A nanobody and its mutants against the Asgard protein DRP02_07405

The target was DRP02_07405, a DNA-binding protein from the Asgard group, and the binder was a nanobody of 126 residues. All structures and binding outcomes described here were computed, not measured.

Target sequence: MIKMSEDPELETLRKKRAAELEAQAQAQAEAAAQKAEIDAQKAMILRQILTPQARDRLANIKIARPEFAESLENQLISLASRGNLRGQVTEEQLIEILKRLQLGKRESTIEFKRK

Starting nanobody: QVQLVESGGGLVQAGGSLRLSCAASGRTSGIDVMGWYRQAPGKQRELVAAINSGGSTIMGDFVKGRFTISRGNAKNTVYLQMNSLSVEDTAVYYCAAVLESPVLSLLLKILLIDYWGQGTQVTVSS

The predicted pose of the binder on its target:
């Protein structure tokens, strides 16, 4: 009779590996839940500070360029918390901001990357 | 192109005052907003104060009435009067300029700085 699965040291190692994988999965799930709550809070603030048309424009940008859109969202939220916006940010205003940000990046790509 | 040159930085004792100046040169006719940002080591650059061509201002929350921004007669020079300085005001201070836009308010213009100066060090000792 072969006792292949009764090695105590091997079973201890397998138990440690399983616990580590479970802890990693739980930590990742907790991080994802925390991010989702932050995103929901940001979405609530953005509804207050962007017109519906501006929100739609930003959502479309987020599909194509998610990191850029998130950075802009964070900057808009920060700006709104510092002062009173004169009404909501319109789609026309958002488009102008986007144009100015894109043009600035193109003009300074080589020189400013070394800083 | 626009060049911004800061002056007036240096070492000052806590409770003291400094006055920063920034002069814009080059193609300055399109500049609407001028202002000041600062960056302490390990921190992100933050707004100190901004002023548009009409004289409207925005102040950073941490200023709490201690700083005043003003603009020279030709509107190509901006000044920052800093009073009641503390160690927490130690940073590199950058002049900034934003071009005119028909659709953007002063508040929105501070999201997009078209020109930066090289910065001037302000150090406040206790």
């Amino acid at each position: 009779m072969i006792k292949m699965s009764e090695d105590p040291e091997l079973e201890t190692l397998r138990k440690k590996r399983a616990a580590e994988l479970e802890a990693q999965a739980q930590a990742q799930a907790e991080a994802a839940a925390q991010k989702a709550e932050i995103d929901a809070q940001k979405a609530m603030i953005l509804r207050q500070i962007l017109t519906p048309q501006a929100r739609d424009r930003l959502a479309n940008i987020k599909i194509a360029r998610p990191e850029f859109a998130e950075s802009l969202e964070n900057q808009l939220i920060s700006l709104a918390s510092r002062g009173n916006l004169r009404g909501q940010v319109t789609e026309e205003q958002l488009i102008e901001i986007l144009k100015r940000l894109q043009l600035g990046k193109r003009e300074s790509t080589i020189e400013f990357k070394r800083k | 192109q626009v060049q911004l040159v800061e002056s007036g930085g240096g070492l000052v004792q806590a409770g003291g005052s400094l006055r920063l100046s920034c002069a814009a040169s080059g193609r300055t006719s399109g500049i609407d907003v001028m202002g000041w940002y600062r960056q302490a080591p390990g921190k992100q650059r933050e707004l100190v104060a901004a002023i548009n061509s009409g004289g409207s201002t925005i102040m950073g929350d941490f200023v709490k009435g201690r700083f005043t921004i003003s603009r020279g007669n030709a509107k190509n020079t901006v000044y920052l009067q800093m009073n009641s300085l503390s160690v927490e005001d130690t940073a590199v201070y950058y002049c900034a300029a934003v071009l005119e836009s028909p659709v953007l308010s002063l508040l929105l213009k501070i999201l997009l700085i078209d020109y930066w100066g090289q910065g001037t060090q302000v150090t406040v000792s206790s």

Residues are numbered sequentially along each chain, without an antibody numbering scheme. The starting design met a largely helical surface of the target through its CDR3 loop. Binder residues V103, L104, L107, L108, I110, L111 and L112 lay against a patch formed by target L79, L85, V89 and I97 and their polar neighbours. Binder S101 formed a hydrogen bond with target E96, binder L99 and V103 made backbone hydrogen bonds to target R100 and Q93 respectively, and binder D114 formed a salt bridge with R100. Each mutant of the binder was built on, and ranked against, the best design so far, called the incumbent.

1. Predicted affinity for the V103N mutant fell sharply. The valine had rested against target E92, Q93 and E96, and with asparagine the binder had no reliable placement. The two side chains are similar in size, which suggested that the site needed a nonpolar group against the carbon stems of these polar target residues. The starting design remained the incumbent.

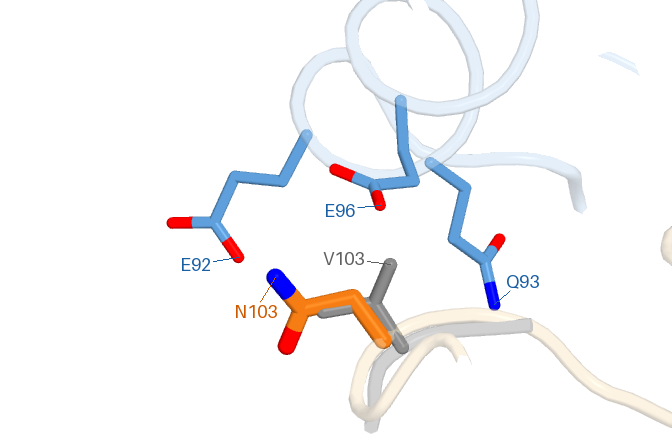
V103N beside target E92, Q93 and E96, with the old side chain in gray, the new one in orange and target residues in blue. These views use one predicted model apiece and draw its polar contacts as dashes; a bond that most other predictions lack is treated as absent in the text.

2. For L99K/S101K, the computed verdict was a heavy loss. Binder L99 had made a backbone hydrogen bond to target R100, and S101 a hydrogen bond to target E96. No convincing complex emerged with the lysines. One may have been repelled by R100, or the other may have been too long to replace serine, but their effects could not be separated.

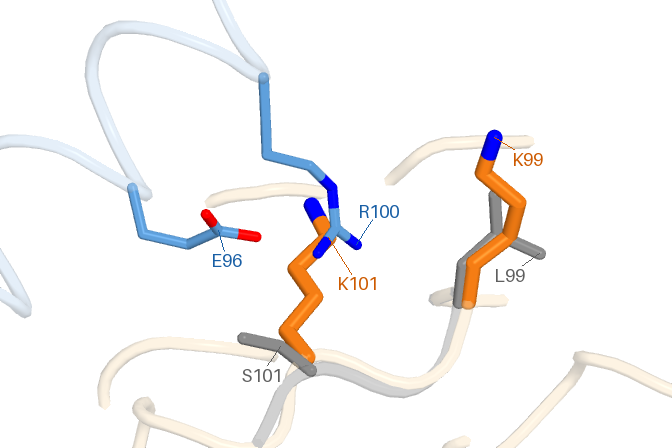
L99K/S101K laid onto the earlier design's pose, with target E96 and R100.

3. According to the prediction, L107Q made the binder better at holding the target. Leucine had touched target L79 and L85, whereas glutamine lay against N84 in a target loop. Contacts also appeared outside CDR3, between binder I58 in CDR2 and target N84, and between framework D61 and target R82. An amide may have suited this polar edge and let the nanobody settle over a wider area. The mutant became the incumbent.

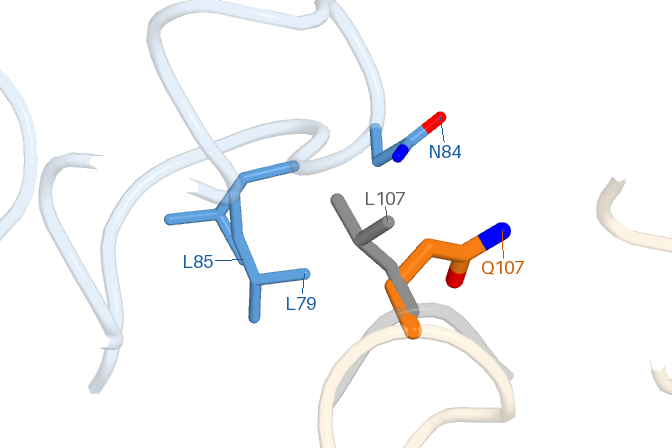
L107Q with target L79, N84 and L85.

4. L104R/L112F pushed predicted binding steeply downward. Binder L104 had contacted target Q93, E96 and I97, while L112 in the incumbent met target I97, R100 and L101. The mutant could not be placed with confidence. Burying a charge near I97 or crowding that region with a ring could each have been responsible, and neither mutation was kept.

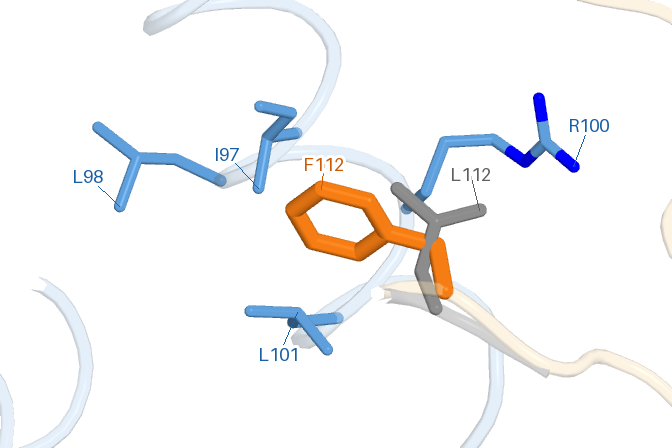
L112F superimposed on the earlier design's pose, with target I97, L98, R100 and L101.

5. Predicted affinity went down with Q107Y. Tyrosine preserved the contact that glutamine had made with target N84 and also reached target R86, so the contacts alone did not explain the loss. A large, rigid ring may have been harder to accommodate beside this loop. Q107 stayed in the incumbent.

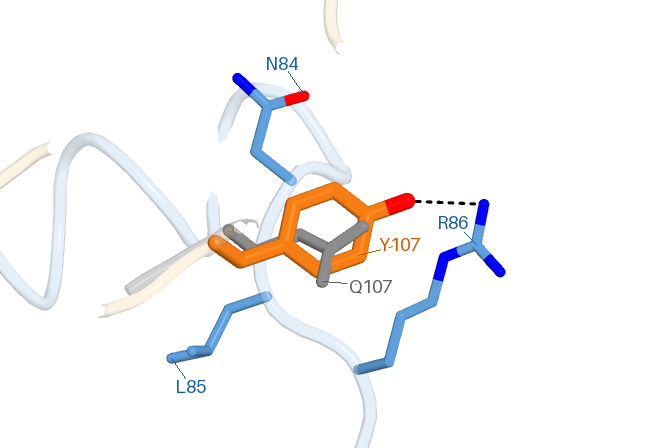
Q107Y with target N84, L85 and R86.

6. The computed verdict on L112V was a large loss. Leucine had spanned target I97, R100 and L101, and with valine no dependable binding arrangement was found. Valine is also nonpolar, but it is shorter and branches closer to the backbone. Hydrophobic character alone therefore seemed insufficient here, and the side chain probably needed more reach.

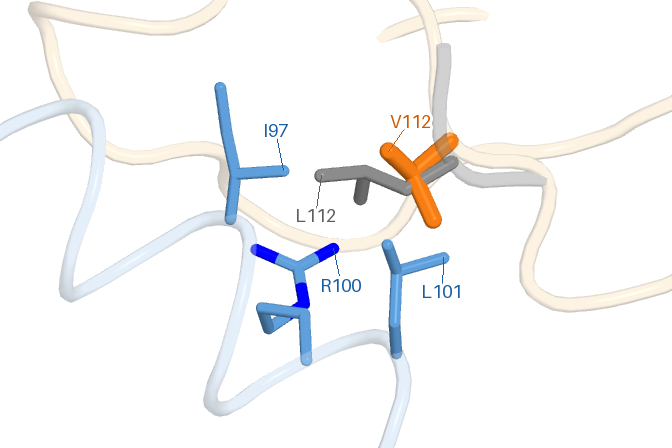
L112V laid onto the earlier design's pose, beside target I97, R100 and L101.

7. In the prediction, L99Y/L111G left the binder far worse at holding the target. Binder L99 had supplied a backbone hydrogen bond to target R100, and L111 had covered target Q75 and L79. The mutant had no well-defined position on the target. Glycine removes a packing side chain and loosens the backbone, which made it a plausible cause, although a contribution from tyrosine could not be excluded.

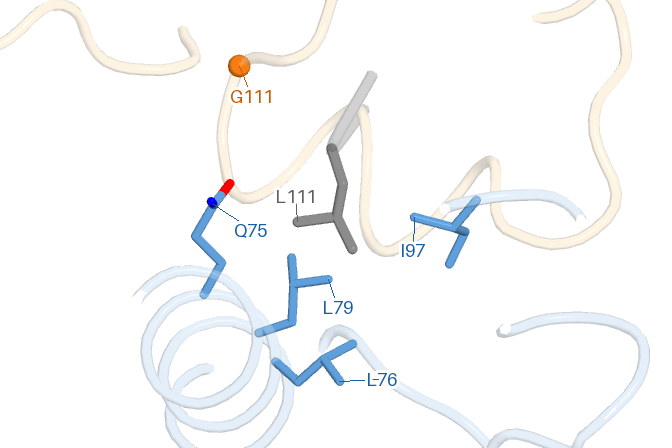
L111G overlaid on the earlier design's pose, with target Q75, L76, L79 and I97.

8. L108Y drove modelled binding far lower. In the incumbent, this leucine sat among target L85, V89, Q93 and I97, a mostly aliphatic setting. The tyrosine mutant yielded no trustworthy complex. Its broad ring and polar hydroxyl were probably a poor fit for the space that leucine had occupied.

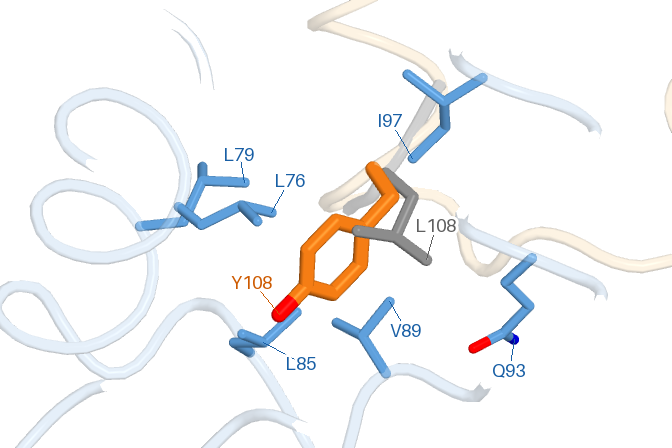
L108Y laid onto the earlier design's pose, among target L76, L79, L85, V89, Q93 and I97.

9. Predicted affinity for the L99F mutant stayed about the same. Phenylalanine retained the backbone hydrogen bond to target R100 seen with leucine. A main-chain interaction need not depend much on the attached side chain, which may explain why one hydrophobic residue could stand in for another. The incumbent kept L99.

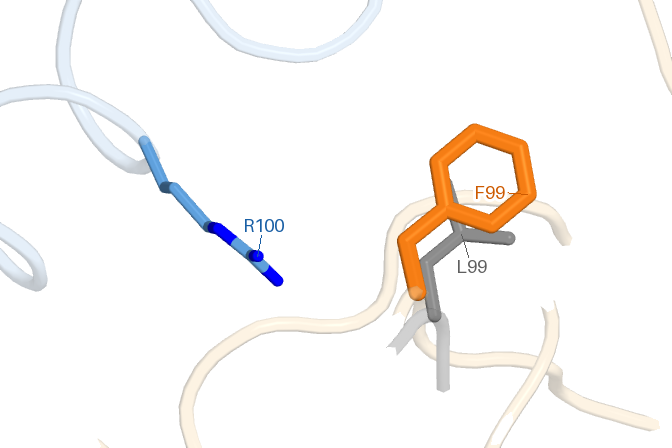
L99F beside target R100.

10. For V98W/V103H, the calculation returned a severe loss. Binder V98 had only grazed target R100, whereas V103 had lain against target E92, Q93 and E96. No credible bound structure resulted. Histidine, like asparagine earlier, brought polarity to position 103, but the bulky tryptophan could also have disturbed the base of CDR3.

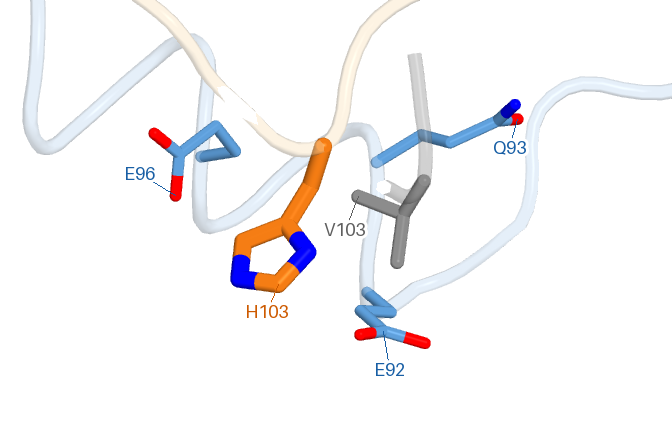
V103H with target E92, Q93 and E96.

11. According to the prediction, L108V made the binder much worse at holding the target. Leucine had reached target L85, V89, Q93 and I97, and shortening it left the binder's position uncertain. Since both a larger and a smaller replacement had fared badly as single mutations, this site appeared to select closely for size and shape.

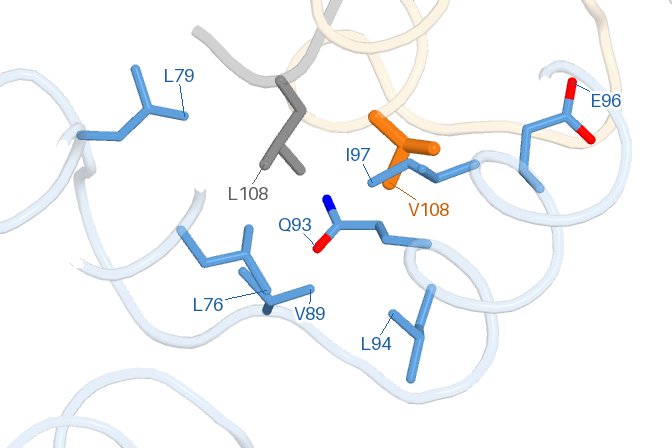
L108V superimposed on the earlier design's pose, with nearby target residues including V89, Q93 and I97.

12. D114S sent expected binding sharply downward. Aspartate had formed the salt bridge with target R100, which neutral serine could not reproduce, and the mutant found no reliable seat on the target. The result suggested that this charge pair helped to secure the loop, and that the hydrophobic contacts could not make up for its absence.

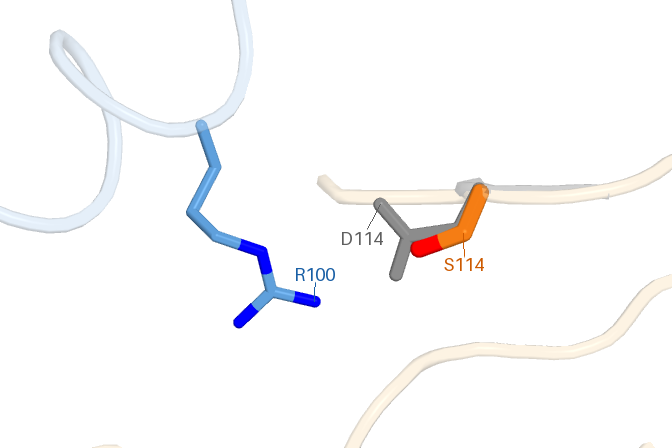
D114S laid onto the earlier design's pose, beside target R100.

13. Predicted affinity for the S105P/Q107V mutant went up. Binder S105 had made no steady contact, while proline lightly brushed target Q93. Valine kept the contact that glutamine had made with target N84 and added one with target L79. Proline may have stiffened the loop in a suitable shape, and valine may have added nonpolar packing, but neither effect was isolated. Both mutations passed into the new incumbent.

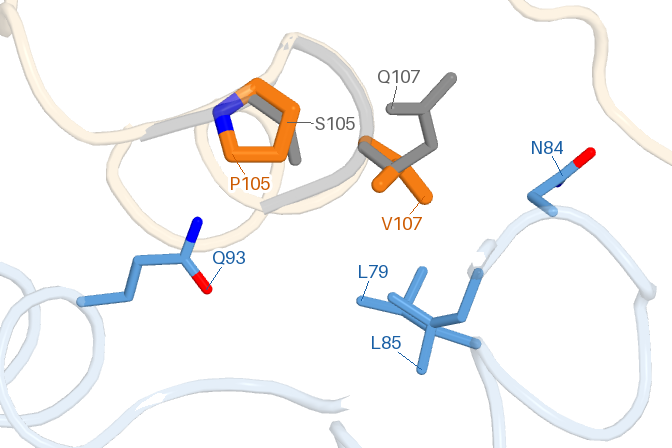
S105P/Q107V with target L79, N84, L85 and Q93.

14. The computed verdict on E100Y/L104H was a major loss. Binder E100 had been in marginal contact with target R100, and L104 had fitted against target Q93, E96 and I97. The modelled complex was too uncertain to assign new contacts. A polar ring in place of leucine could have spoiled the packing, though removing a negative charge near R100 might also have mattered.

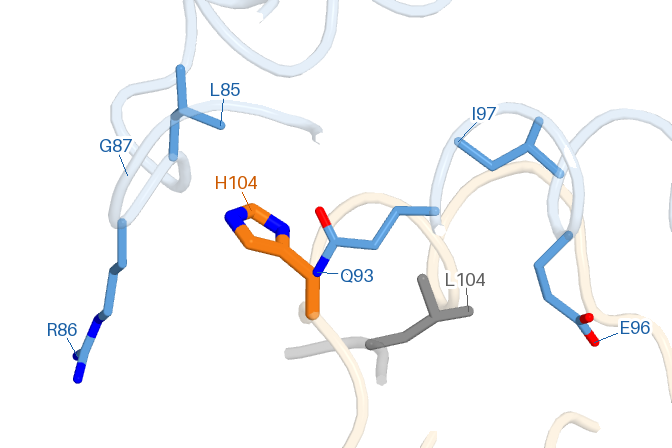
L104H with target L85, R86, G87, Q93, E96 and I97.

15. V103I/L108G was predicted to leave the binder far less able to hold the target. In the incumbent, V103 touched target E92 and E96 and kept its backbone hydrogen bond to Q93, while L108 occupied the site around target V89 and I97. The mutant lacked a convincing placement. Loss of the leucine was the likelier cause, given the earlier single mutants at position 108, and the effect of isoleucine remained unknown.

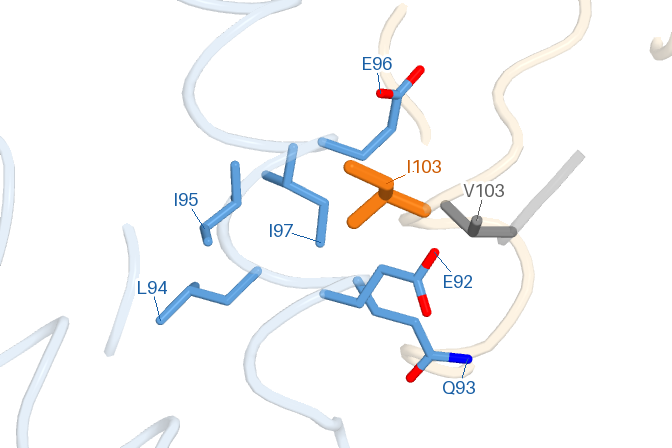
V103I overlaid on the earlier design's pose, with target residues E92 through I97.

16. V107Q/L112I pushed predicted binding upward. The return to glutamine gave up the contact with target L79 and retained that with N84. Isoleucine met the same target residues as leucine, namely I97, R100 and L101, so the contacts offered no clear reason for the gain. Isoleucine may have fitted more closely while keeping the reach that valine lacked at position 112, but glutamine could equally have contributed. This mutant became the incumbent, with P105 carried along.

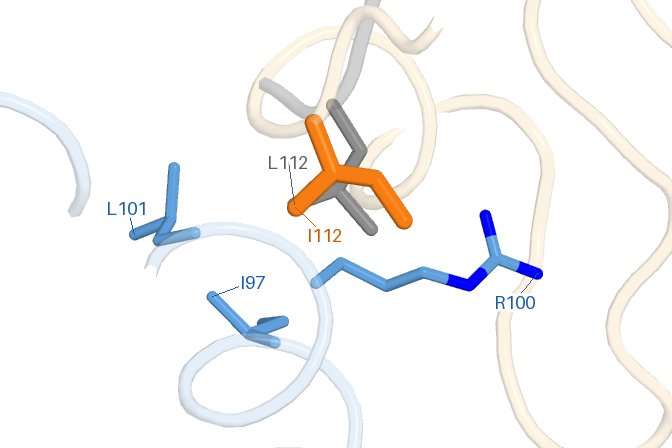
L112I with target I97, R100 and L101.

17. Predicted affinity dropped steeply with S101T/D114K. Binder S101 had been hydrogen-bonded to target E96, and D114 had been paired with target R100. No dependable complex was obtained. Lysine put a positive charge where the arginine's partner had been, a likely penalty in view of D114S, although the extra methyl group of threonine was never assessed alone.

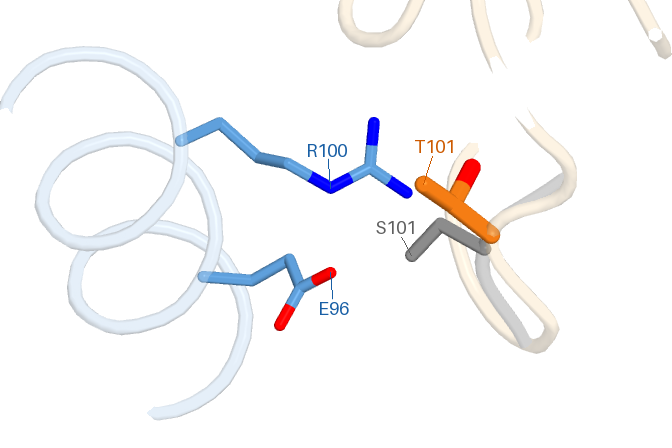
S101T laid onto the earlier design's pose, with target E96 and R100.

18. For L111W, the modelled verdict was a large loss. Leucine had rested on Q75 and L79 along a target helix, and the tryptophan mutant could not be positioned reliably. The indole was probably too bulky to lie there without displacing neighbouring parts of CDR3. The incumbent was unchanged.

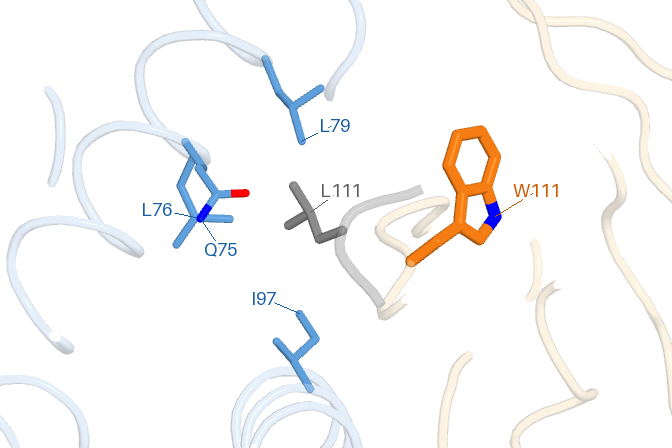
L111W superimposed on the earlier design's pose, with target Q75, L76, L79 and I97.

The best design in the series was mutant 16, which differed from the start by S105P/L107Q/L112I. It ranked far above the starting design in predicted binding, and its interface was modelled with moderate confidence.

Final nanobody: QVQLVESGGGLVQAGGSLRLSCAASGRTSGIDVMGWYRQAPGKQRELVAAINSGGSTIMGDFVKGRFTISRGNAKNTVYLQMNSLSVEDTAVYYCAAVLESPVLPLQLKILIIDYWGQGTQVTVSS

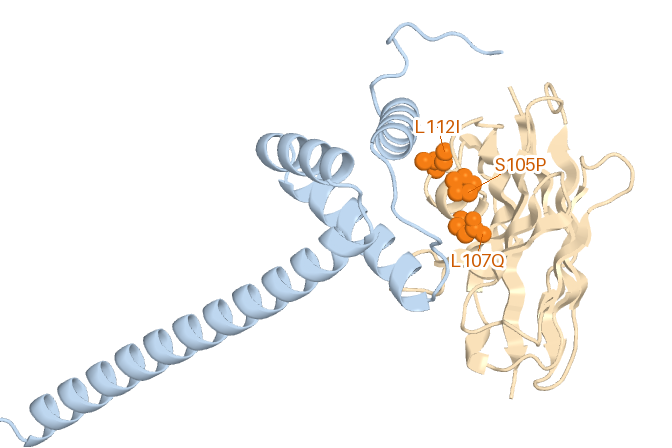
The whole final complex, with the target in pale blue, the binder in pale orange and the side chains changed by S105P/L107Q/L112I as orange spheres.

The predictions favoured a binder that presented closely fitted aliphatic side chains from CDR3. The clearest preferences were for leucine at 108 against target L85, V89 and I97, leucine at 111 against target Q75 and L79, isoleucine or leucine at 112 against target I97, R100 and L101, and valine at 103 beside target E92 and E96. Binder L104 and I110 belonged to the same surface, although the former was changed only in double mutants and the latter was never varied.

Around this core, the predictions favoured aspartate at binder position 114 to pair with target R100. The best design also had hydrogen bonds from S101 to target E96 and, through the backbone, from L99 and E100 to target R100. Outside CDR3, its I58 touched target N84 and its D61 formed a salt bridge with target R82. Binder position 99 tolerated phenylalanine, and position 107 did better with glutamine than with leucine or tyrosine, while proline at 105 was compatible with either glutamine or valine at 107. The changes to avoid, on these predictions, were shrinking the core side chains, replacing them with aromatic or polar groups, and removing or reversing the negative charge that faced target R100.